The target is YafS, an uncharacterized protein from Escherichia coli.

Target sequence: MKPARVPQTVVAPDCWGDLPWGKLYRKALERQLNPWFTKMYGFHLLKIGNLSAEINCEACAVSHQVNVSAQGMPVQVQADPLHLPFADKSVDVCLLAHTLPWCTDPHRLLREADRVLIDDGWLVISGFNPISFMGLRKLVPVLRKTSPYNSRMFTLMRQLDWLSLLNFEVLHASRFHVLPWNKHGGKLLNAHIPALGCLQLIVARKRTIPLTLNPMKQSKNKPRIRQAVGATRQCRKPQA

Starting minibinder: MRVIVKFKNGEELVYEVEGPELPMDALRDLDRVGNFNLFYDPDDNLTIIPFPDADEEIIEKGRRVLEKYFKQ

Here is the predicted structure of the unmutated complex.
């Protein structure tokens, strides 16, 4: 598998509206994300990139939602996503909605997301499927210089490999929205050939192996889990 | 790192803080008061600028949050 570390100068779009059929893609992503957002609890949700900032996350129970981007409006925090100005293990959820395709170093971006996420935090990644009606348009030389065809489209398997190296537990990985121009992406085609979907979604949890948390000998069922009653987990900030 | 708060009237407050990280609780409290722009530059400075439409009440509330989390 080729490394994704080759540098490219690529300008990310300011909003979904700058992309062909971008509003339909945003709505399709929101429909897929909403059921997952209802399962996420915590104090802080970090939305990294301009396209992430536009994703409607009102279904998420996390009330403090922060937009971070290198440029563009509106953002609350302007910073380099490869050098996030947040402490280790300080956020509960990271959203990378089509952030990696225009990133110069996607491995570094994922390591930064891993760094700022708490243990058992959520990582949500979306992107374009290179093997789709959308992705195949990159083969047209005139189109390759325009968004989104000027981006790097990573396969689902490549991104899963990256997450595996960071010890993320992948709970969901799918492709959907086969027909770009269609409001629902082509319901019949989505049912029969979802692998050609223009959009990819990954939902993962950060898994961190405790170094030394309790001197007692433990079975595979950790006592710490029994002590972490649901509502009180939102108040746990330090790790130790 | 230095935390620099730039106000519309040209006033600046400078705090020296250990570590390069934003306190997320401070950011949350600023967001509850009003919208503030935060700029993290290559020299590890954090610049905080109130939105242009912030009124004096919002600015004063933001100042009180900053004093709670950042000492001069």
């Amino acid at each position: 598998m080729k490394p994704a570390r080759v540098p490219q100068t690529v300008v990310a779009p300011d909003c979904w509206g700058d992309l062909p059929w971008g509003k339909l893609y945003r709505k399709a992503l929101e429909r897929q994300l909403n059921p997952w957002f209802t399962k996420m609890y915590g104090f802080h949700l970090l939305k990294i990139g301009n396209l992430s900032a536009e994703i409607n996350c009102e279904a998420c129970a996390v009330s403090h939602q922060v937009n971070v981007s290198a440029q563009g409006m509106p953002v609350q925090v302007q910073a380099d996503p490869l050098h996030l100005p947040f402490a280790d293990k300080s956020v509960d959820v990271c959203l990378l909605a089509h952030t990696l395709p225009w990133c110069t170093d996607p491995h570094r971006l994922l390591r930064e997301a891993d760094r700022v996420l708490i243990d058992d935090g959520w990582l949500v990644i979306s992107g374009f499927n290179p093997i789709s009606f959308m992705g195949l348009r990159k083969l047209v030389p005139v189109l390759r210089k325009t968004s989104p065809y000027n981006s790097r489209m990573f396969t689902l398997m490549r991104q899963l490999d990256w997450l595996s190296l960071l010890n993320f537990e992948v709970l969901h990985a799918s492709r959907f929205h086969v027909l770009p121009w269609n409001k629902h992406g082509g319901k019949l085609l989505n049912a029969h050939i979802p692998a050609l979907g223009c959009l990819q979604l990954i939902v993962a949890r950060k898994r961190t192996i405790p170094l030394t948390l309790n001197p007692m000998k433990q079975s595979k069922n950790k006592p710490r889990i029994r002590q972490a009653v649901g509502a009180t987990r939102q108040c746990r900030k330090p790790q130790a | 790192m230095r935390v620099i708060v730039k106000f519309k009237n040209g006033e600046e407050l400078v705090y020296e803080v250990e570590g390069p990280e934003l306190p997320m609780d401070a950011l949350r409290d600023l967001d509850r008061v009003g919208n503030f722009n935060l700029f993290y530059d290559p020299d590890d400075n954090l610049t905080i600028i109130p939105f242009p439409d912030a009124d004096e009440e919002i600015i004063e509330k933001g100042r009180r949050v900053l004093e709670k989390y950042f000492k001069q």

All structures and binding outcomes here are computed predictions, not measurements.

## Design 1

Q: Assume Leu27→His and Tyr40→Ser are introduced into the binder. Is binding predicted to drop?

A: No, it's predicted to stay about level, so the starting design remains the baseline. In the first helix, His27 keeps leucine's contacts and hydrogen-bonds to target His64, while binder Asp31 loses its bond to that residue. In the third strand, Ser40 retains the backbone hydrogen bond to target Gln78, which needs no tyrosine ring.

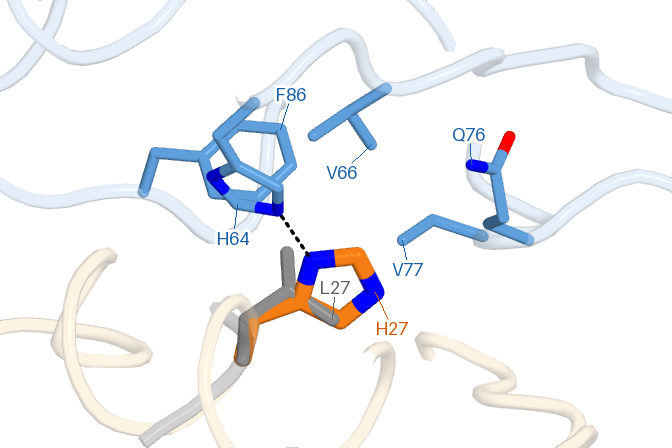
Leu27→His beside target His64, Val66 and Val77, with the old side chain gray, the new one orange and target residues blue. These views use one predicted model apiece and draw its polar contacts as dashes; only those that persist from model to model count as bonds in the text.

## Design 2

Q: Is the Glu21→Tyr, Asp44→Asn variant predicted to bind less well than the baseline?

A: No, far better, and it becomes the baseline. Loop residue Glu21 touches target Phe86 and Ala87; tyrosine adds Pro85 and Arg115. A broad ring plausibly suits these flat and nonpolar groups. Position 44, in the fourth strand, makes no steady target contact either way, though its contribution isn't isolated.

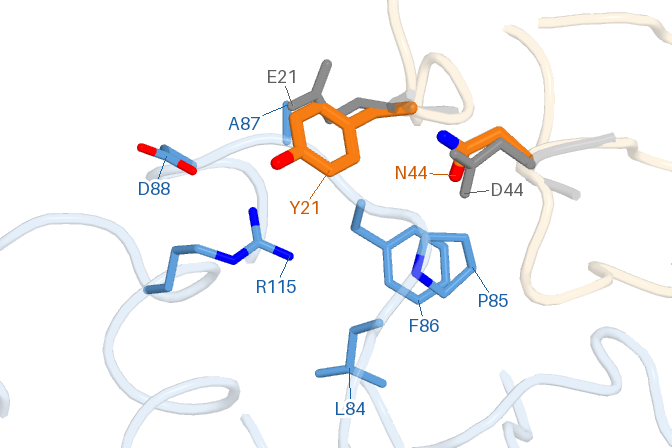
Glu21→Tyr and Asp44→Asn, with target Pro85, Phe86, Ala87 and Arg115.

## Design 3

Q: Does the Arg28→Met, Tyr40→Trp variant show enhanced predicted affinity?

A: No, it's probably diminished, and the baseline stays. In the first helix, Met28 keeps arginine's contact with target His64 but loses His44. Tryptophan's larger ring finds no new partners to compensate.

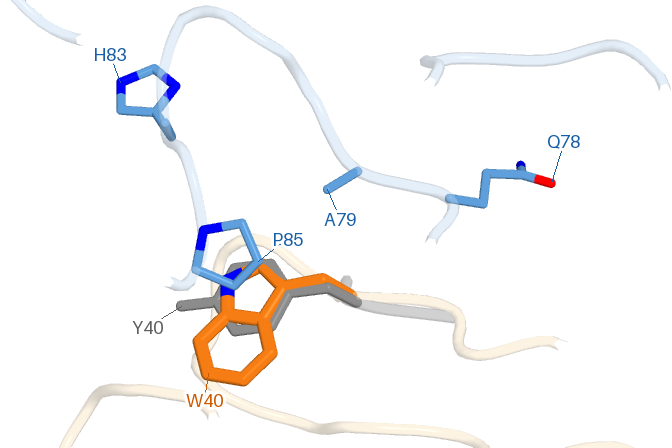
Tyr40→Trp near target Gln78, Ala79 and Pro85.

## Design 4

Q: Say we make Asn37→Leu and Tyr40→Ala. Gain, loss, or no real change in predicted binding?

A: No real change, so neither is kept. Strand residue Leu37 rests against target Gln76, which asparagine only grazes. Even alanine preserves position 40's backbone bond and its contacts with target Ala79 and Pro85, suggesting that bulk matters little here.

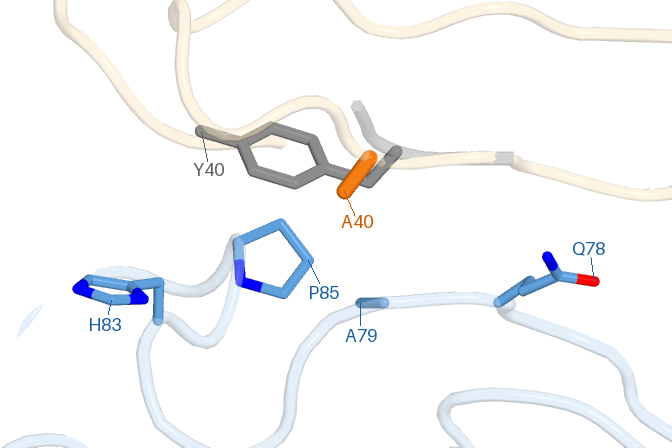
Tyr40→Ala near target Gln78, Ala79 and Pro85.

## Design 5

Q: Assume Met24→Leu and Asp29→Glu enter the first helix. Is binding predicted to drop?

A: Yes, it's predicted to drop, and both are discarded. Leu24 still meets target His44, Phe86 and Ser90, but not Val91. Binder contacts with target Val77 and Arg115 also disappear. Position 29 has no steady contact before or after, so the likelier cause is branched leucine fitting less well than long, flexible methionine.

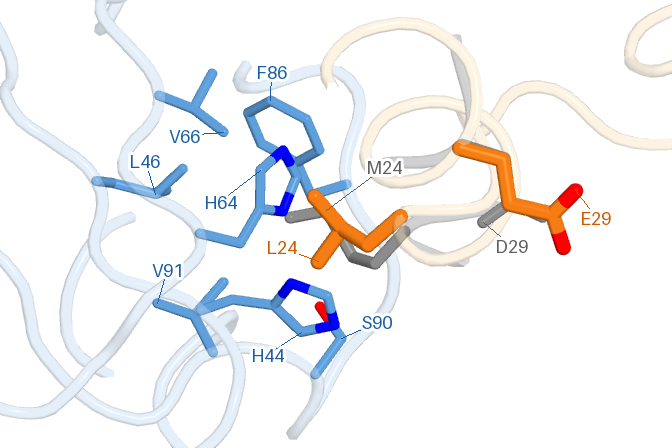
Met24→Leu and Asp29→Glu, with target His44, Phe86, Ser90 and Val91.

## Design 6

Q: Is the Leu27→Met, Phe39→Thr variant expected to bind less well?

A: No, about as well, and the baseline holds. Methionine, also nonpolar, covers the same target patch as leucine: His64, Val66, Val77 and Phe86. In the third strand, threonine touches target Gln78 as phenylalanine does.

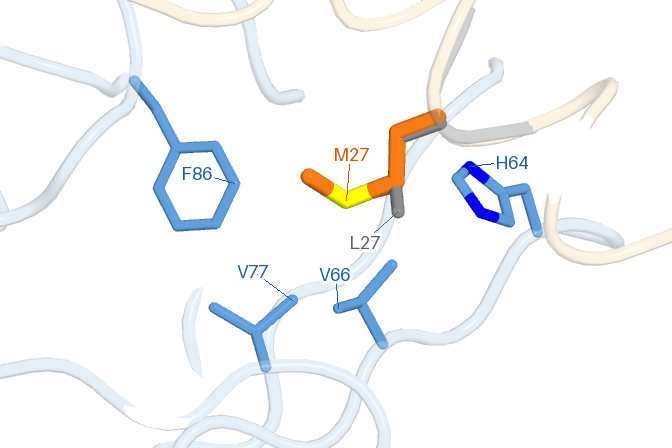
Leu27→Met among target His64, Val66, Val77 and Phe86.

## Design 7

Q: Do Leu27→His and Tyr40→Met enhance predicted affinity?

A: No, it's comparable, and neither carries forward. Again His27 gains a hydrogen bond to target His64 while binder Asp31 loses one, possibly an even trade. Met40 reproduces tyrosine's contacts.

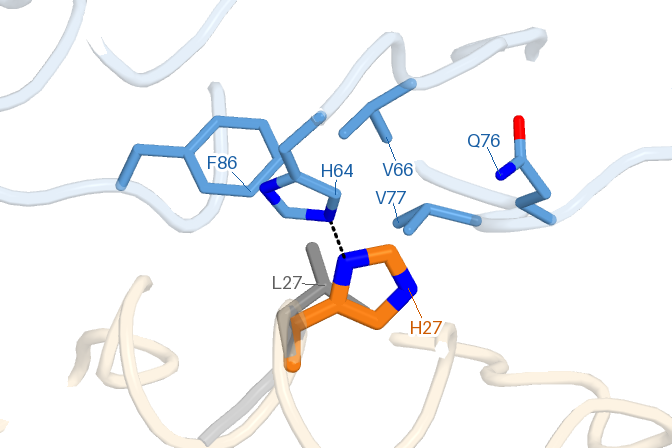
Leu27→His beside target His64, Val66 and Val77.

## Design 8

Q: Say we build in Phe39→Tyr and Phe51→Lys. Gain, loss, or no real change?

A: A predicted gain, making this the new baseline. The contacts at these positions don't explain it: either ring at 39 lies against target Gln78, and loop position 51 has no lasting target contact. Both changes add polarity, but neither can be credited alone.

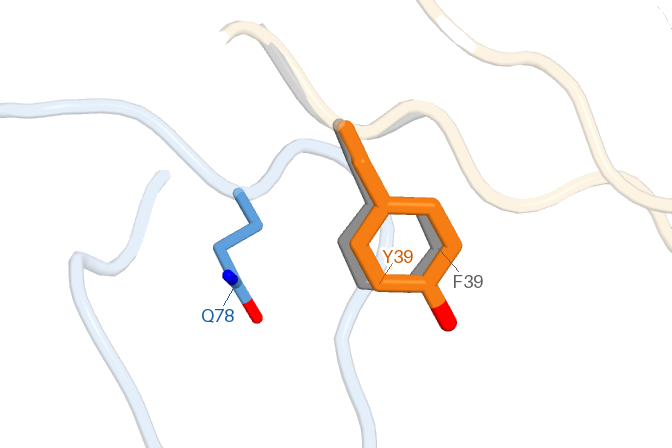
Phe39→Tyr beside target Gln78, with the old binder overlaid on the new pose.

## Design 9

Q: Assume Tyr21→Arg and Tyr39→Phe are introduced. Is binding predicted to drop?

A: Yes, so both tyrosines stay. Arg21 gains a salt bridge to target Glu112 and a hydrogen bond to target Leu84's backbone, but loses the Ala87 contact and sits near the target's Arg115 and Arg236. Repulsion between positive charges may outweigh the gains. Phe39 still touches target Gln78 and adds Pro74, yet undoing part of the previous design could also contribute.

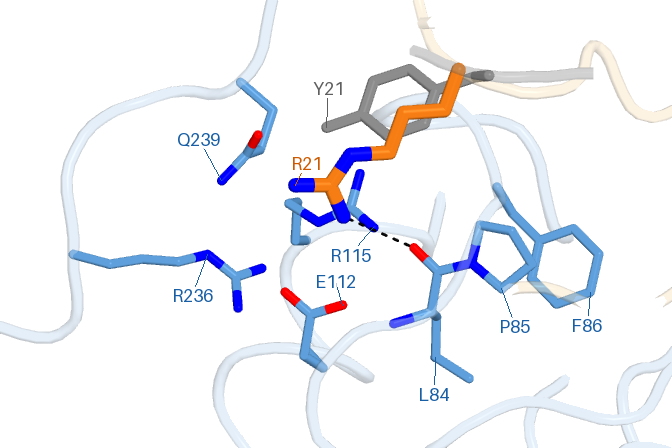
Tyr21→Arg with target Leu84, Glu112, Arg115 and Arg236.

## Design 10

Q: Is the Asn35→Gly, Lys61→Arg variant predicted to bind less well?

A: No, better, and both changes join the baseline. Neither position holds a target contact before or after, though binder Asp31 now also packs against target Gln76. Glycine may ease the loop's turn, or Arg61 may help the second helix, but the contacts leave the cause open.

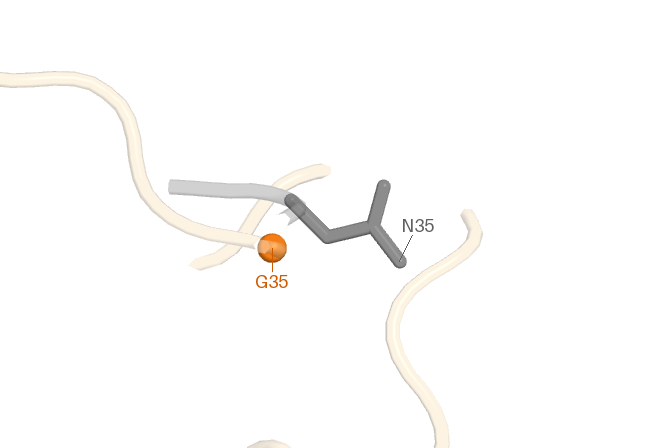
Asn35→Gly, with no target residue close enough to draw.

## Design 11

Q: Does the Tyr21→Val, Asn37→His variant show enhanced predicted affinity?

A: No, it's greatly diminished, and the baseline stands. Val21 reaches only target Ala87, giving up Pro85, Phe86 and Arg115. His37 adds hydrogen bonds to target Gln78 and Val75's backbone, but these apparently cannot replace the ring's coverage.

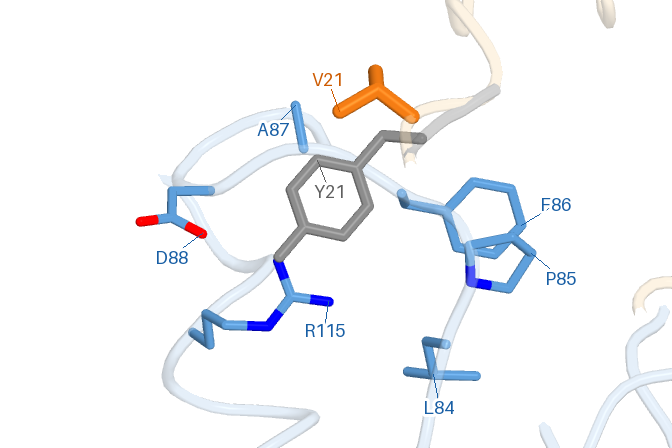
Tyr21→Val near target Pro85, Phe86, Ala87 and Arg115.

## Design 12

Q: Say we make Tyr21→Phe and Arg28→Asn. Gain, loss, or no real change?

A: No real change is predicted, so neither is adopted. Phe21 keeps tyrosine's packing without the hydrogen bond to target Arg115, suggesting the ring matters more than the hydroxyl. Asn28 still touches target His44 and His64. The binder also shifts and picks up target Arg233 and Cys235, which blurs the comparison.

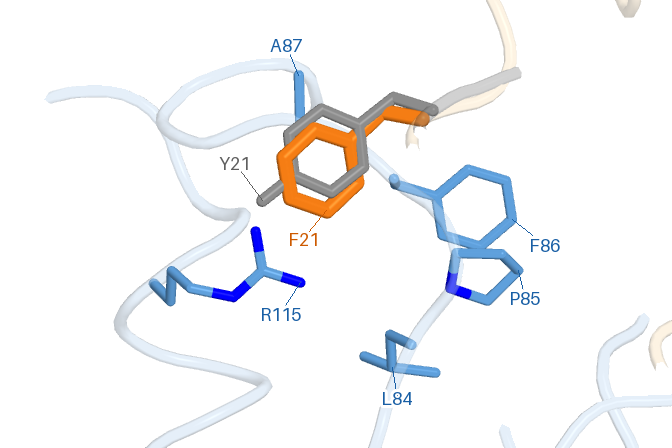
Tyr21→Phe near target Pro85, Phe86 and Arg115, with the old binder overlaid on the new pose.

## Design 13

Q: Assume Pro42→Leu and Leu66→Met are introduced. Is binding predicted to drop?

A: No, it's predicted to stay about level, and the baseline is unchanged. Loop residue Leu42 newly reaches target Asp80, while position 66, in the second helix, still has no steady contact. Binder Tyr21 lets go of target Arg115, and binder Leu22 loses its backbone bond to target Pro85, so gains and losses may cancel.

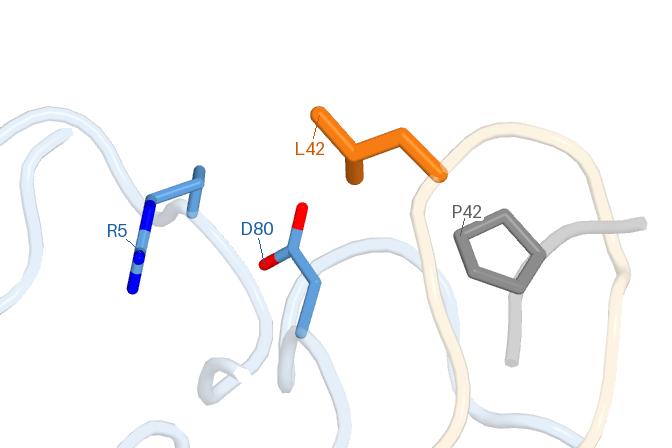
Pro42→Leu with target Arg5 and Asp80.

## Design 14

Q: Is the Leu22→Val, Met24→Gly variant expected to bind less well?

A: Yes, far less well, and it is set aside. The binder can't be placed reliably, so its new contacts are unknown. Glycine removes the side chain that meets target His44, Phe86 and Val91, and tends to destabilize helices. That makes it a likely cause, though loop position 22 changes too.

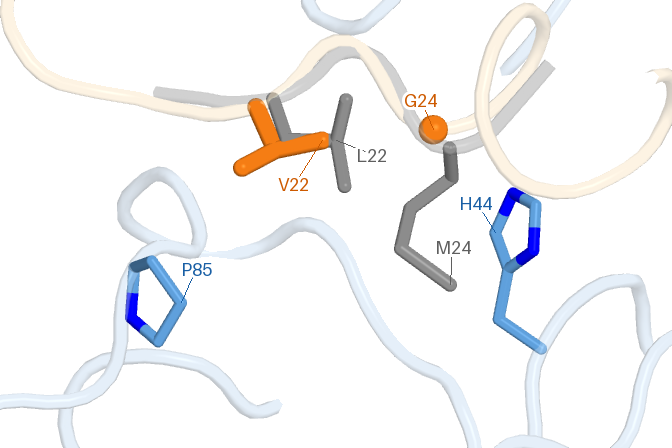
Met24→Gly and Leu22→Val with target His44 and Pro85, the old binder overlaid on the new pose.

## Design 15

Q: Do Tyr21→Gln and Asp31→Arg enhance predicted affinity?

A: No, it falls sharply, and neither is kept. With no trustworthy model of this complex, only the old contacts offer clues. Glutamine removes the ring at 21, while long, positive arginine may disrupt the first helix's hydrogen bonds from position 31 to target His64 and Gln76.

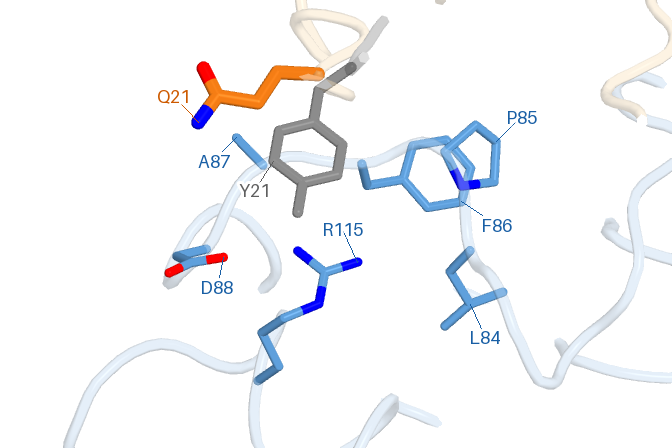
Tyr21→Gln with target Pro85, Phe86, Ala87 and Arg115.

## Design 16

Q: Say we introduce Leu22→Val and Asp31→Gln. Gain, loss, or no real change?

A: No real change is predicted, and the baseline stays. Val22 preserves the backbone bond to target Pro85, pointing toward Gly24 as the problem in design 14. Gln31 still hydrogen-bonds to target His64 and trades the bond to Gln76 for one to Gln65's backbone.

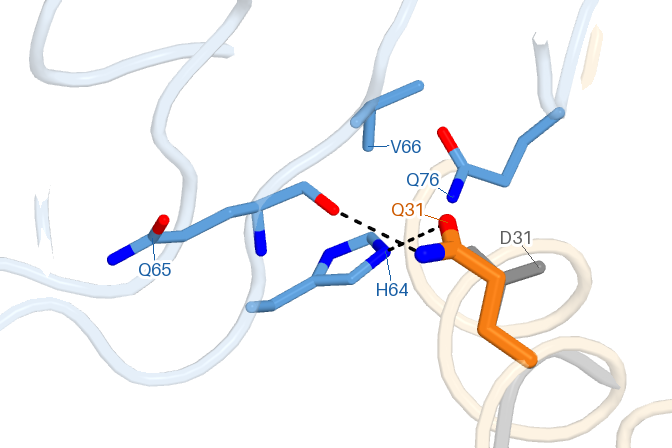
Asp31→Gln near target His64, Gln65 and Gln76, with the old binder overlaid on the new pose.

## What YafS wants from a binder

The best overall is design 10, predicted to bind far better than the start, with moderate confidence in its modelled interface. It carries Glu21→Tyr, Asn35→Gly, Phe39→Tyr, Asp44→Asn, Phe51→Lys and Lys61→Arg.

Final sequence: MRVIVKFKNGEELVYEVEGPYLPMDALRDLDRVGGFNLYYDPDNNLTIIPKPDADEEIIERGRRVLEKYFKQ

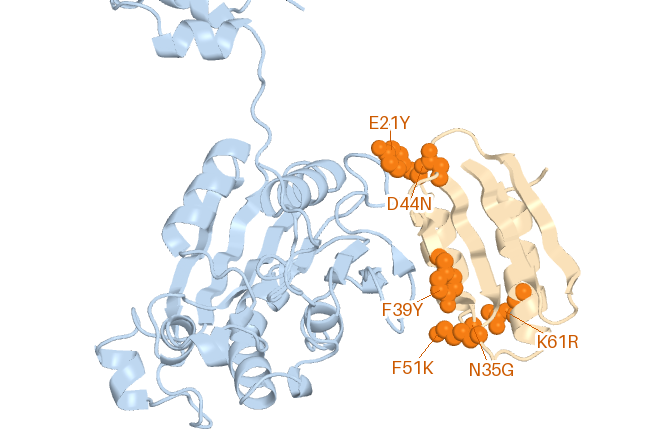
The final complex, with the target pale blue, the binder pale orange and side chains that differ from the start as orange spheres.

Because the changes come in pairs, lessons about single positions are inferences. The predictions favor an aromatic ring at binder position 21, against target Pro85, Phe86, Ala87 and Arg115, and methionine at 24, against target His44 and Phe86. Around target His64, binder position 27 accepts leucine, methionine or histidine, 28 accepts arginine or asparagine, and 31 suits a hydrogen-bonding aspartate or glutamine.

Backbone hydrogen bonds carry much of the rest, joining binder position 22 to target Pro85, and strand positions 38 and 40 to the target's Gln76–Gln78 stretch. Position 40 tolerates small side chains, and tyrosine at 39 is favored in company with Lys51.

The predictions disfavor designs with valine, glutamine or arginine at 21, leucine or glycine at 24, or arginine at 31, and probably the pairing of Met28 with Trp40.